Side-chain recognition between a minibinder and MacB

The target was the macrolide export ATP-binding/permease protein MacB from Lachnospiraceae, represented by this sequence: MNIVEMQNVSKKYSNSRKVEVAALKNINLTIEKGKFVAIVGPSGSGKSTLLHLMGGLDASSEGSIIVDGMDIGKLPENELSEFHRKKIGFVFQKFHLIPMLNVRENIVLPIALGGEPVDHAYIDELIGFLGLKERENHLPGELSGGQQQRVGIGRALAAKADVLLADEPTGNLDQDASGEIMEYFRELNQRYGKTIVMITHDMELAKRADEIVQIVDGRIVEG

The starting design was a helical minibinder of 65 residues: MKEKSLSKKLFEAFIDFSDYLQTGDEEALENFVEKAKELIKSGDPFYIKAAKFFAKLLEKYEKER

Predicted structure:
């Protein structure tokens, strides 16, 4: 069963000189539910654009994007908002933790903004899984980069998202911390059945995924 | 002027907010404020509440600087 289907997707932007730039060119991509997929390619190839379209954070210029059976380009605003809060979890290269919020507060932020009750037993379990129990009341500035990224993973999972979209999740980490983060992703995929789509320029990290998708100059390439 | 979904606008406001708090980038602050105003003008109770939540955090941050 496919959880993501991108059909003839193109994306064009206007740059600061008002010149139209094609960031993605006729993308056809399917991702099977429960797979760990790595998207690789050089800087500027369209990887982040692809991930943002997949997560509904931007609209395609052409084509359709179907996630979990929903054509996300056709969702009314309230359903798109719910999709972003409950179906998709983002993990960022730059972490984007709120520095005046502690670990637990950062993790529950998506739930708090949604106005829904926090499942505290689940959040406690999540914090324990991420090895953050002793740091729960710490602020981001008191954490290593690897610890900050684990908080980011926790935030992405707070609403029990089925799909994790990770944009260069180890790009700001040293080799040991990168290895730890990759082990967390693999365990989430294997033990909890999460679908993971990870952007990376590092082929050694990409080899840890179930599938590798290569993108060059806005196009998916075979092989 | 391109219309963006309110959900995308909130996401971008969050990124701008985070960037400002981490780096002091005044352009990120200006972008956050602009997007927060648009979310409040939407009339949608959820987006108004979310924008005001971040605005309150910003006020708290500015008082402690």
């Amino acid at each position: 069963m496919n959880i993501v289907e991108m059909q003839n997707v193109s994306k064009k932007y206007s740059n600061s000189r008002k010149v139209e730039v094609a960031a993605l060119k006729n993308i056809n991509l399917t991702i099977e539910k429960g797979k760990f997929v790595a998207i690789v390619g050089p800087s500027g190839s369209g990887k982040s654009t692809l991930l943002h379209l997949m997560g509904g954070l931007d609209a395609s210029s052409e084509g359709s994007i179907i996630v979990d059976g929903m054509d996300i380009g056709k969702l009314p605003e309230n359903e798109l908002s719910e999709f972003h809060r409950k179906k998709i979890g983002f993990v960022f290269q730059k972490f984007h933790l709120i520095p005046m919020l502690n670990v637990r507060e950062n993790i529950v932020l998506p739930i708090a903004l949604g106005g829904e009750p926090v499942d505290h037993a689940y959040i406690d379990e999540l914090i324990g899984f991420l090895g953050l129990k002793e740091r729960e009341n710490h602020l981001p500035g008191e954490l290593s980069g690897g610890q900050q990224q684990r908080v980011g993973i926790g935030r992405a999972l707070a609403a029990k998202a089925d799909v994790l979209l990770a944009d260069e999740p180890t790009g700001n980490l040293d080799q040991d911390a990168s290895g730890e983060i990759m082990e967390y992703f693999r365990e989430l995929n294997q033990r909890y059945g999460k679908t993971i789509v990870m952007i990376t320029h590092d082929m050694e990290l990409a080899k840890r995924a179930d599938e590798i998708v290569q993108i060059v100059d806005g196009r998916i390439v075979e092989g | 002027m391109k219309e963006k979904s309110l959900s995308k606008k909130l996401f971008e406001a969050f990124i701008d907010f985070s960037d400002y708090l981490q780096t002091g980038d005044e352009e990120a602050l200006e972008n956050f404020v602009e997007k927060a105003k648009e979310l409040i003008k939407s009339g949608d109770p959820f987006y108004i509440k979310a924008a005001k939540f971040f605005a309150k955090l910003l006020e708290k941050y500015e008082k402690e600087r």

The binder's first helix ran from target E77 and H84, past L57, D58 and F92, to the loop spanning H96 to L101. Its third helix met that loop and the target's helical residues S81, R85, L109 and L113. All structures and effects on binding described here came from computation, not experiment. In each round, mutations were made in the incumbent, the best design so far, and judged against it.

Round 1 made F17M+Y47H+F53K. Binder F17 had rested on target I98, Y47 had hydrogen-bonded to E77 and S81, and F53 had covered L109 and L113. The predicted effect on binding was null, and the incumbent stayed. The new side chains touched less, although K53 kept target L113 and H47 the bond to S81. Gains elsewhere, including a bond from binder Q22 to the target's L97 backbone, may have compensated.

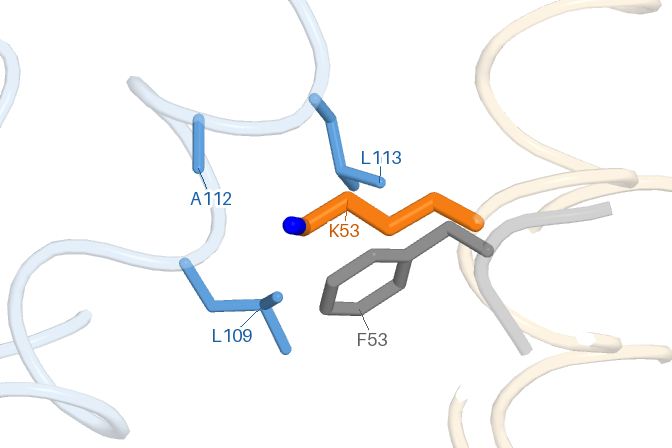
F53K beside target L109, A112 and L113, with the old side chain gray, the new one orange and target residues blue. Each close-up shows one of several predicted models, with close polar atoms joined by dashes; the description keeps to bonds found in a majority of the models.

Round 2 made L6I+F11Y. Binder L6 had contacted target E77, and F11 had lain against target L57 and F92. The pair loosened the predicted hold and was dropped. Both replacements kept the same partners, so the contacts did not explain the loss.

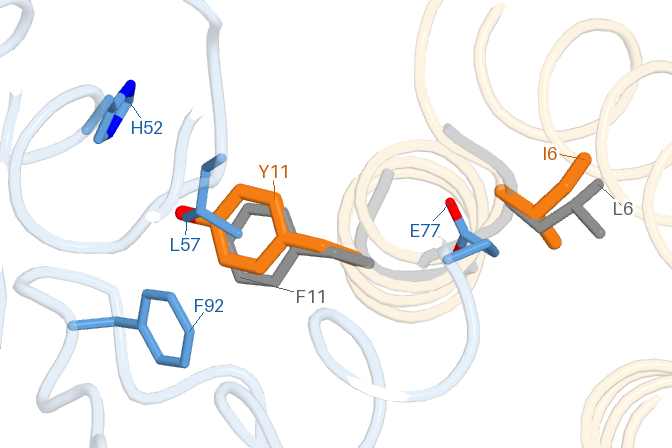
L6I+F11Y with target H52, L57, E77 and F92.

Round 3 made K8R+K60R. Binder K8 had touched target L57 and formed a salt bridge with D58, while K60 had no steady partner. The computed verdict was stabilizing, and the variant became the incumbent. R8 kept the bridge and added a hydrogen bond to the target's L57 backbone, and R60 grazed M100. Arginine's reach and extra hydrogen-bond donors may have helped at either position.

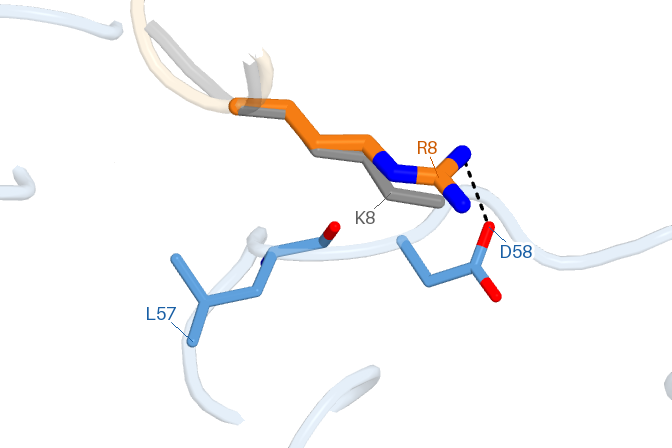
K8R with target L57 and D58.

Round 4 made F11Y+I15R+L57Y. Binder F11 and I15 had shared target F92, and binder L57 had met target L101. The predicted effect was strongly unfavorable, and the set was discarded. No reliable complex could be modelled. A charge beside F92 or a bulky ring beside L101 could have disrupted nonpolar packing.

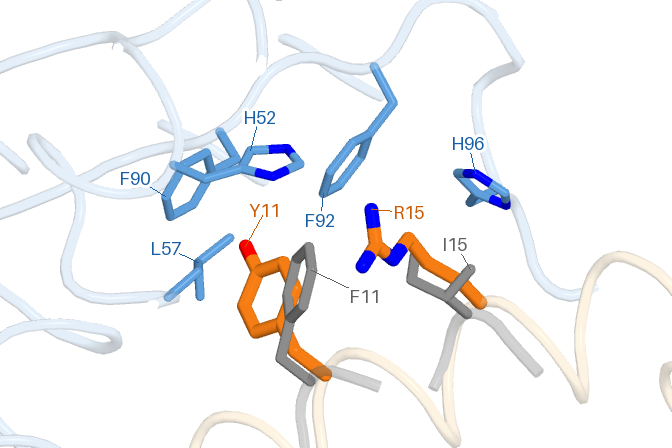
F11Y+I15R with target L57, F90, F92 and H96.

Round 5 made L57I+Y61G, where binder L57 had contacted target L101 and Y61 had covered M100. The modelled hold became looser, and neither mutation was kept. I57 shifted to target M100, which G61 only brushed. Losing the ring and the L101 contact probably left this loop less well covered, and glycine also tends to weaken helices.

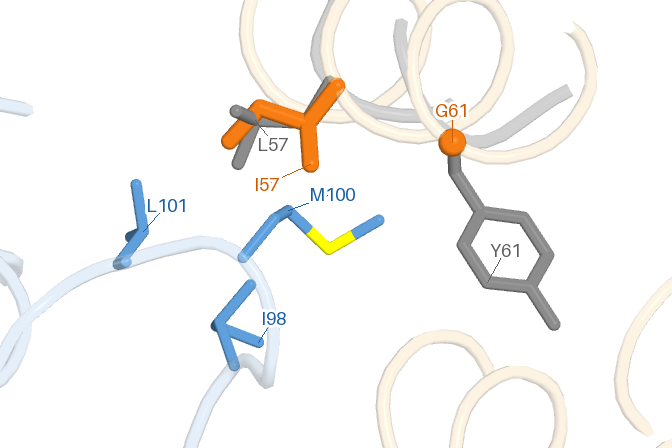
L57I+Y61G with target I98, M100 and L101.

Round 6 made F14L+F17Y. Binder F14 had sat among target H96, I98 and R155, with F17 also on I98. The prediction was severely destabilizing, so the incumbent stood. The binder's placement became uncertain. Since position 17 had accepted methionine, suspicion fell on the loss of the F14 ring, though the new hydroxyl could also have mattered.

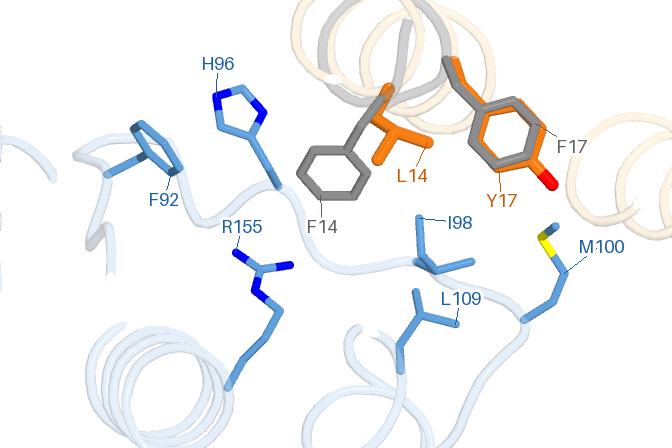
F14L+F17Y with target F92, H96, I98 and R155.

Round 7 made Q22V+F46W. Binder Q22 had skimmed target L97, and F46 had rested on R85 and G114. The computed effect was null, and the pair was set aside. V22 met target P99, and W46 kept the old partners, suggesting room for a larger ring but little use for it.

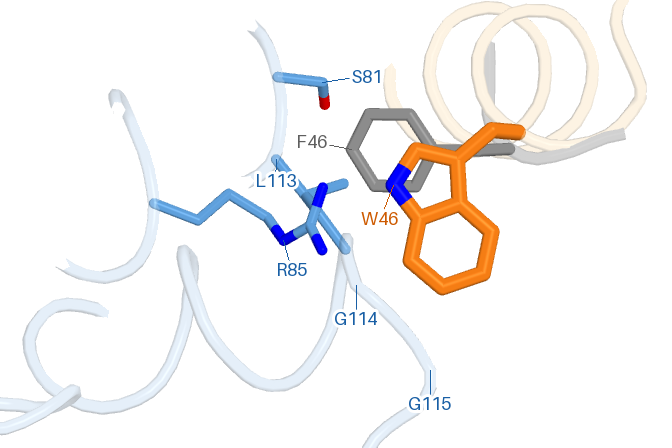
F46W with target R85, L113 and G114.

Round 8 made F11Y+F46Y, adding hydroxyls to the binder rings that faced target L57 and F92, and R85 and G114, respectively. The predicted hold remained about as it was, as did the incumbent. Y11 additionally reached target F90, and Y46 reached L113. Tyrosine thus seemed tolerable at both positions, pointing tentatively to the accompanying mutations in rounds 2 and 4.

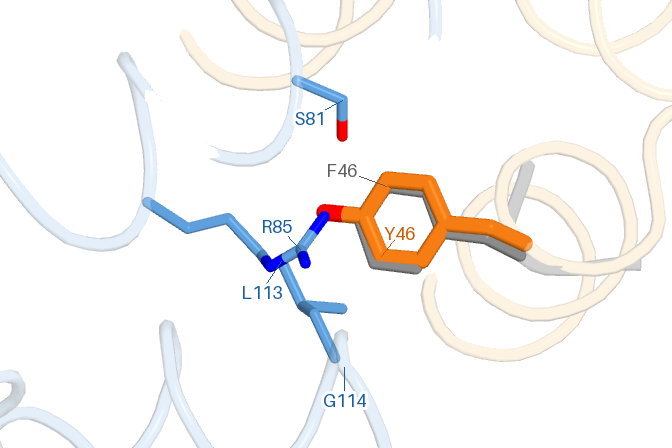
F46Y with target S81, R85, L113 and G114.

Round 9 made D19E+L21K+K49I. Binder L21 had lain on target P99 and M100, whereas D19 and K49 had only brushed H96 and G115. The modelled verdict was heavily destabilizing, and the set was rejected. No dependable arrangement emerged. Placing lysine's charge against a nonpolar stretch of loop was a plausible cause, but was not tested alone.

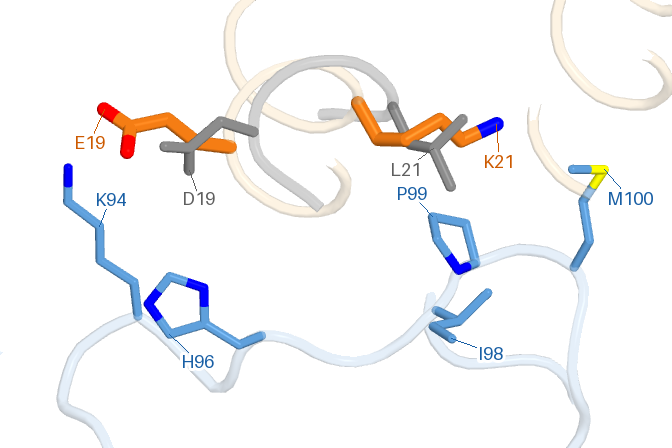
D19E+L21K with target H96, I98, P99 and M100.

Round 10 made F11Y+F46Y+R60E, repeating the round 8 pair while reversing the charge of binder R60, which had grazed target M100. The predicted effect was unfavorable, and nothing was carried forward. E60 had no steady partner, and binder Y46 and Y47 lost packing with target R85 and E77, respectively. Comparison with round 8 implicated R60E, perhaps because a shorter, acidic side chain could not engage the loop.

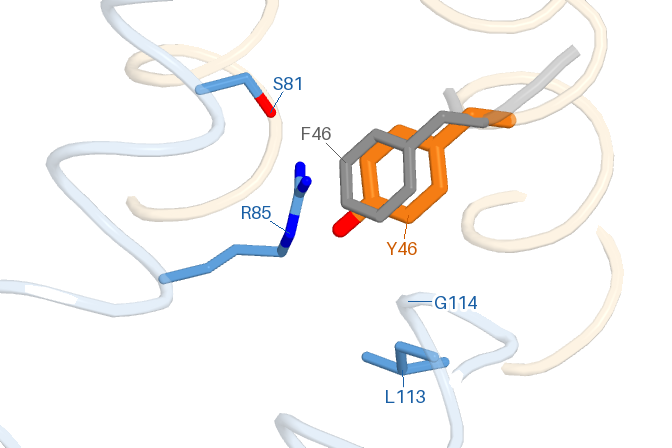
F46Y with target S81, R85, L113 and G114.

Round 11 made S7V+I15L+F46Y. Binder S7 had hydrogen-bonded to target E77 and H84, I15 had touched F92 and H96, and F46 had faced R85 and G114. The computed hold tightened, giving a new incumbent. V7 nestled against target L80, S81 and H84, while L15 and Y46 kept their predecessors' partners. Binder F11 gained target F90 and F14 gained F92. Fuller nonpolar packing apparently outweighed the lost hydrogen bonds, although no single mutation could be credited.

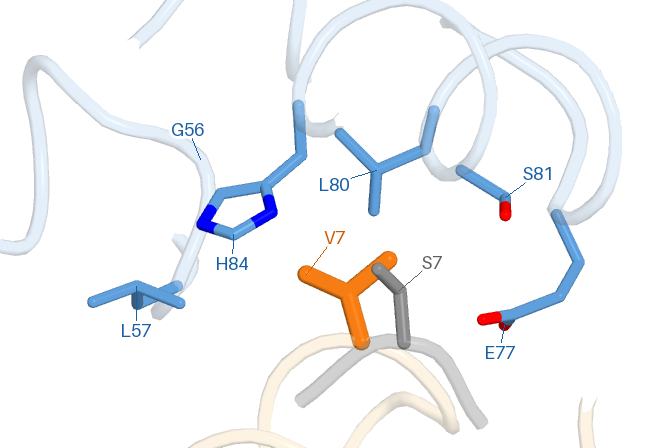
S7V with target E77, L80, S81 and H84.

Round 12 made F11Q+K49S. Binder F11 had contacted target L57, F90 and F92, and K49 had skimmed L113 and G114. The prediction was destabilizing, and the pair was dropped. S49 bonded to the target's L113 backbone, but Q11 lost F90 and binder F14 lost F92. A polar amide was probably a poor substitute for a ring in this hydrophobic cluster.

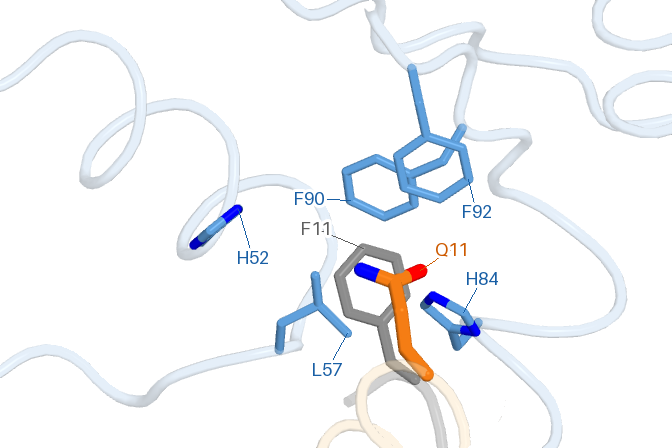
F11Q with target L57, F90 and F92.

Round 13 made L6F+R8L+Y46V. Binder L6 had touched target E77, R8 had paired with D58, and Y46 had covered R85 and G114. The modelled effect was markedly unfavorable, leaving the incumbent in place. F6 kept only its backbone bond, L8 found other contacts but could form no salt bridge, and V46 lost target R85. Binder Y47 also left S81. Valine was likely too small where aromatic rings had been accepted, though the other losses may have contributed.

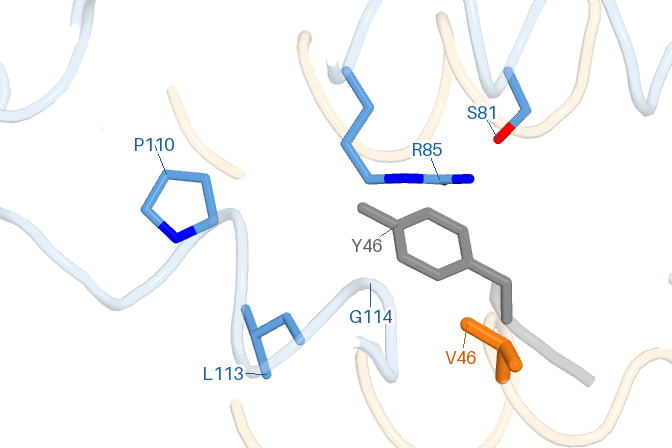
Y46V with target R85, L113 and G114.

Round 14 made Q22N+K35Y+K49H. Binder Q22 had bonded to the target's L97 backbone, K35 had no steady partner, and K49 had brushed L113 and G114. The predicted hold grew tighter, and this variant became the incumbent. N22 kept the bond and added target P99, while Y35 stayed out of contact. H49 bonded to the target's L113 backbone, as serine had, but also lay against G114 and G115. Glycines leave the backbone accessible, which may have suited a flat ring, though the mutations were not separated.

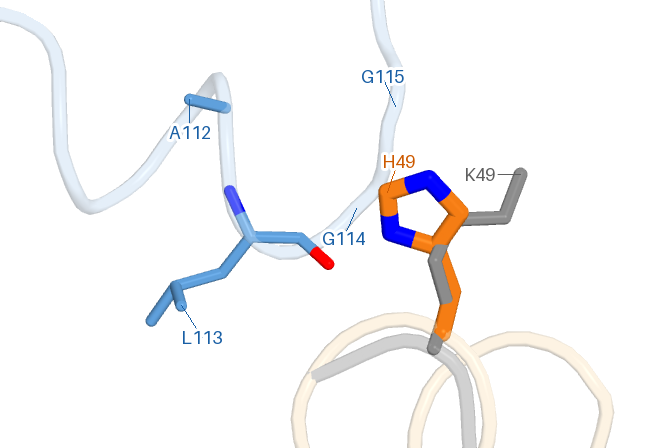
K49H with target A112, L113, G114 and G115.

Round 15 made S18L+Y47I+F53M. Binder S18 and Y47 had hydrogen-bonded to target H96 and S81, respectively, and F53 had spanned L109, A112 and L113. The computed verdict was sharply destabilizing, and the set was discarded. Both bonds vanished, M53 lost target L109, and binder F11 and F14 lost aromatic partners. Round 1 had tolerated changes at 47 and 53 with both bonds intact, so losing these polar anchors was a likely cause.

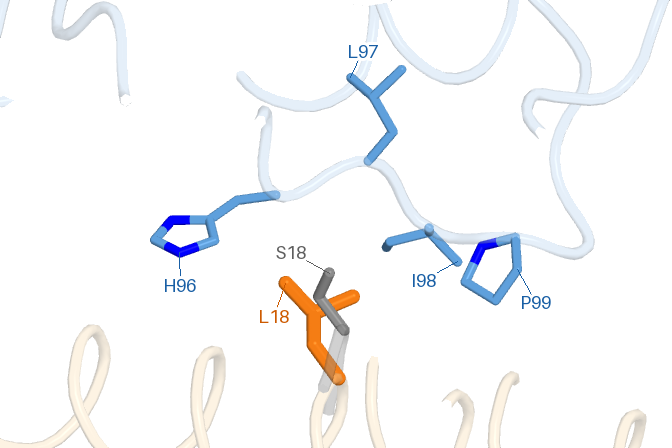
S18L with target H96, L97, I98 and P99.

Round 16 made Y47R+L57F+R60K. Binder Y47 had bonded to target S81, binder L57 had touched L101, and R60 had bonded to the M100 backbone. The predicted effect was very unfavorable, and the incumbent held. F57 still met target L101, but R47 only skimmed E77 and S81, K60 lost steady contact, and binder H49 left the glycines. The missing hydrogen bonds probably mattered, and crowding by F57 may have added to the loss.

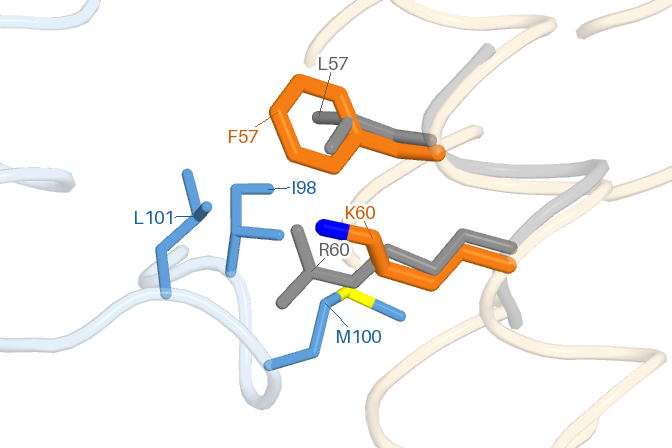
L57F+R60K with target I98, M100 and L101.

The best design overall came from round 14 and carried S7V+K8R+I15L+Q22N+K35Y+F46Y+K49H+K60R. It had a confidently modelled interface and was predicted to bind far better than the start: MKEKSLVRKLFEAFLDFSDYLNTGDEEALENFVEYAKELIKSGDPYYIHAAKFFAKLLERYEKER

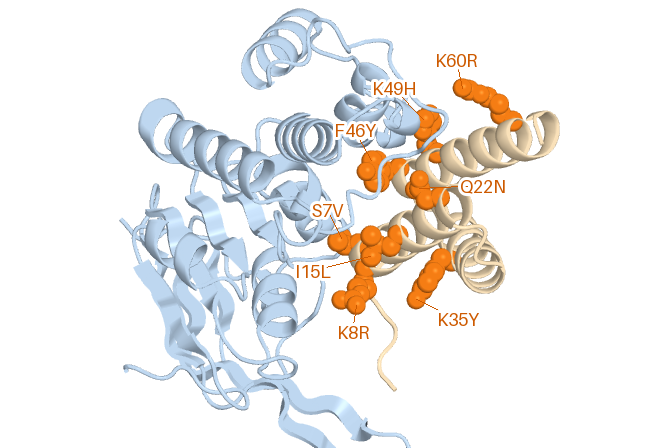
The final complex, with the target pale blue, the binder pale orange and side chains differing from the start as orange spheres.

For this target, the predictions favored a hydrophobic core: aromatic rings at binder 11 and 14 and leucine at 15 around target F92, valine at 7 beside L80 and H84, and nonpolar side chains at 21 and 57 against P99 and L101. They also favored rings at binder 46 and 61, over target R85 and M100. Around this core, the preferred design placed hydrogen bonds from binder S18 to target H96 and Y47 to S81, and from N22, H49 and R60 to the target backbone at L97, L113 and M100. It retained arginine at 8, beside target L57.

The predictions argued against an acid at binder 60 and, less directly because mutations came in groups, against glutamine at 11, charges at 15 or 21, smaller side chains at 14, 46 or 61, and replacements at 18 or 47 that gave up their hydrogen bonds.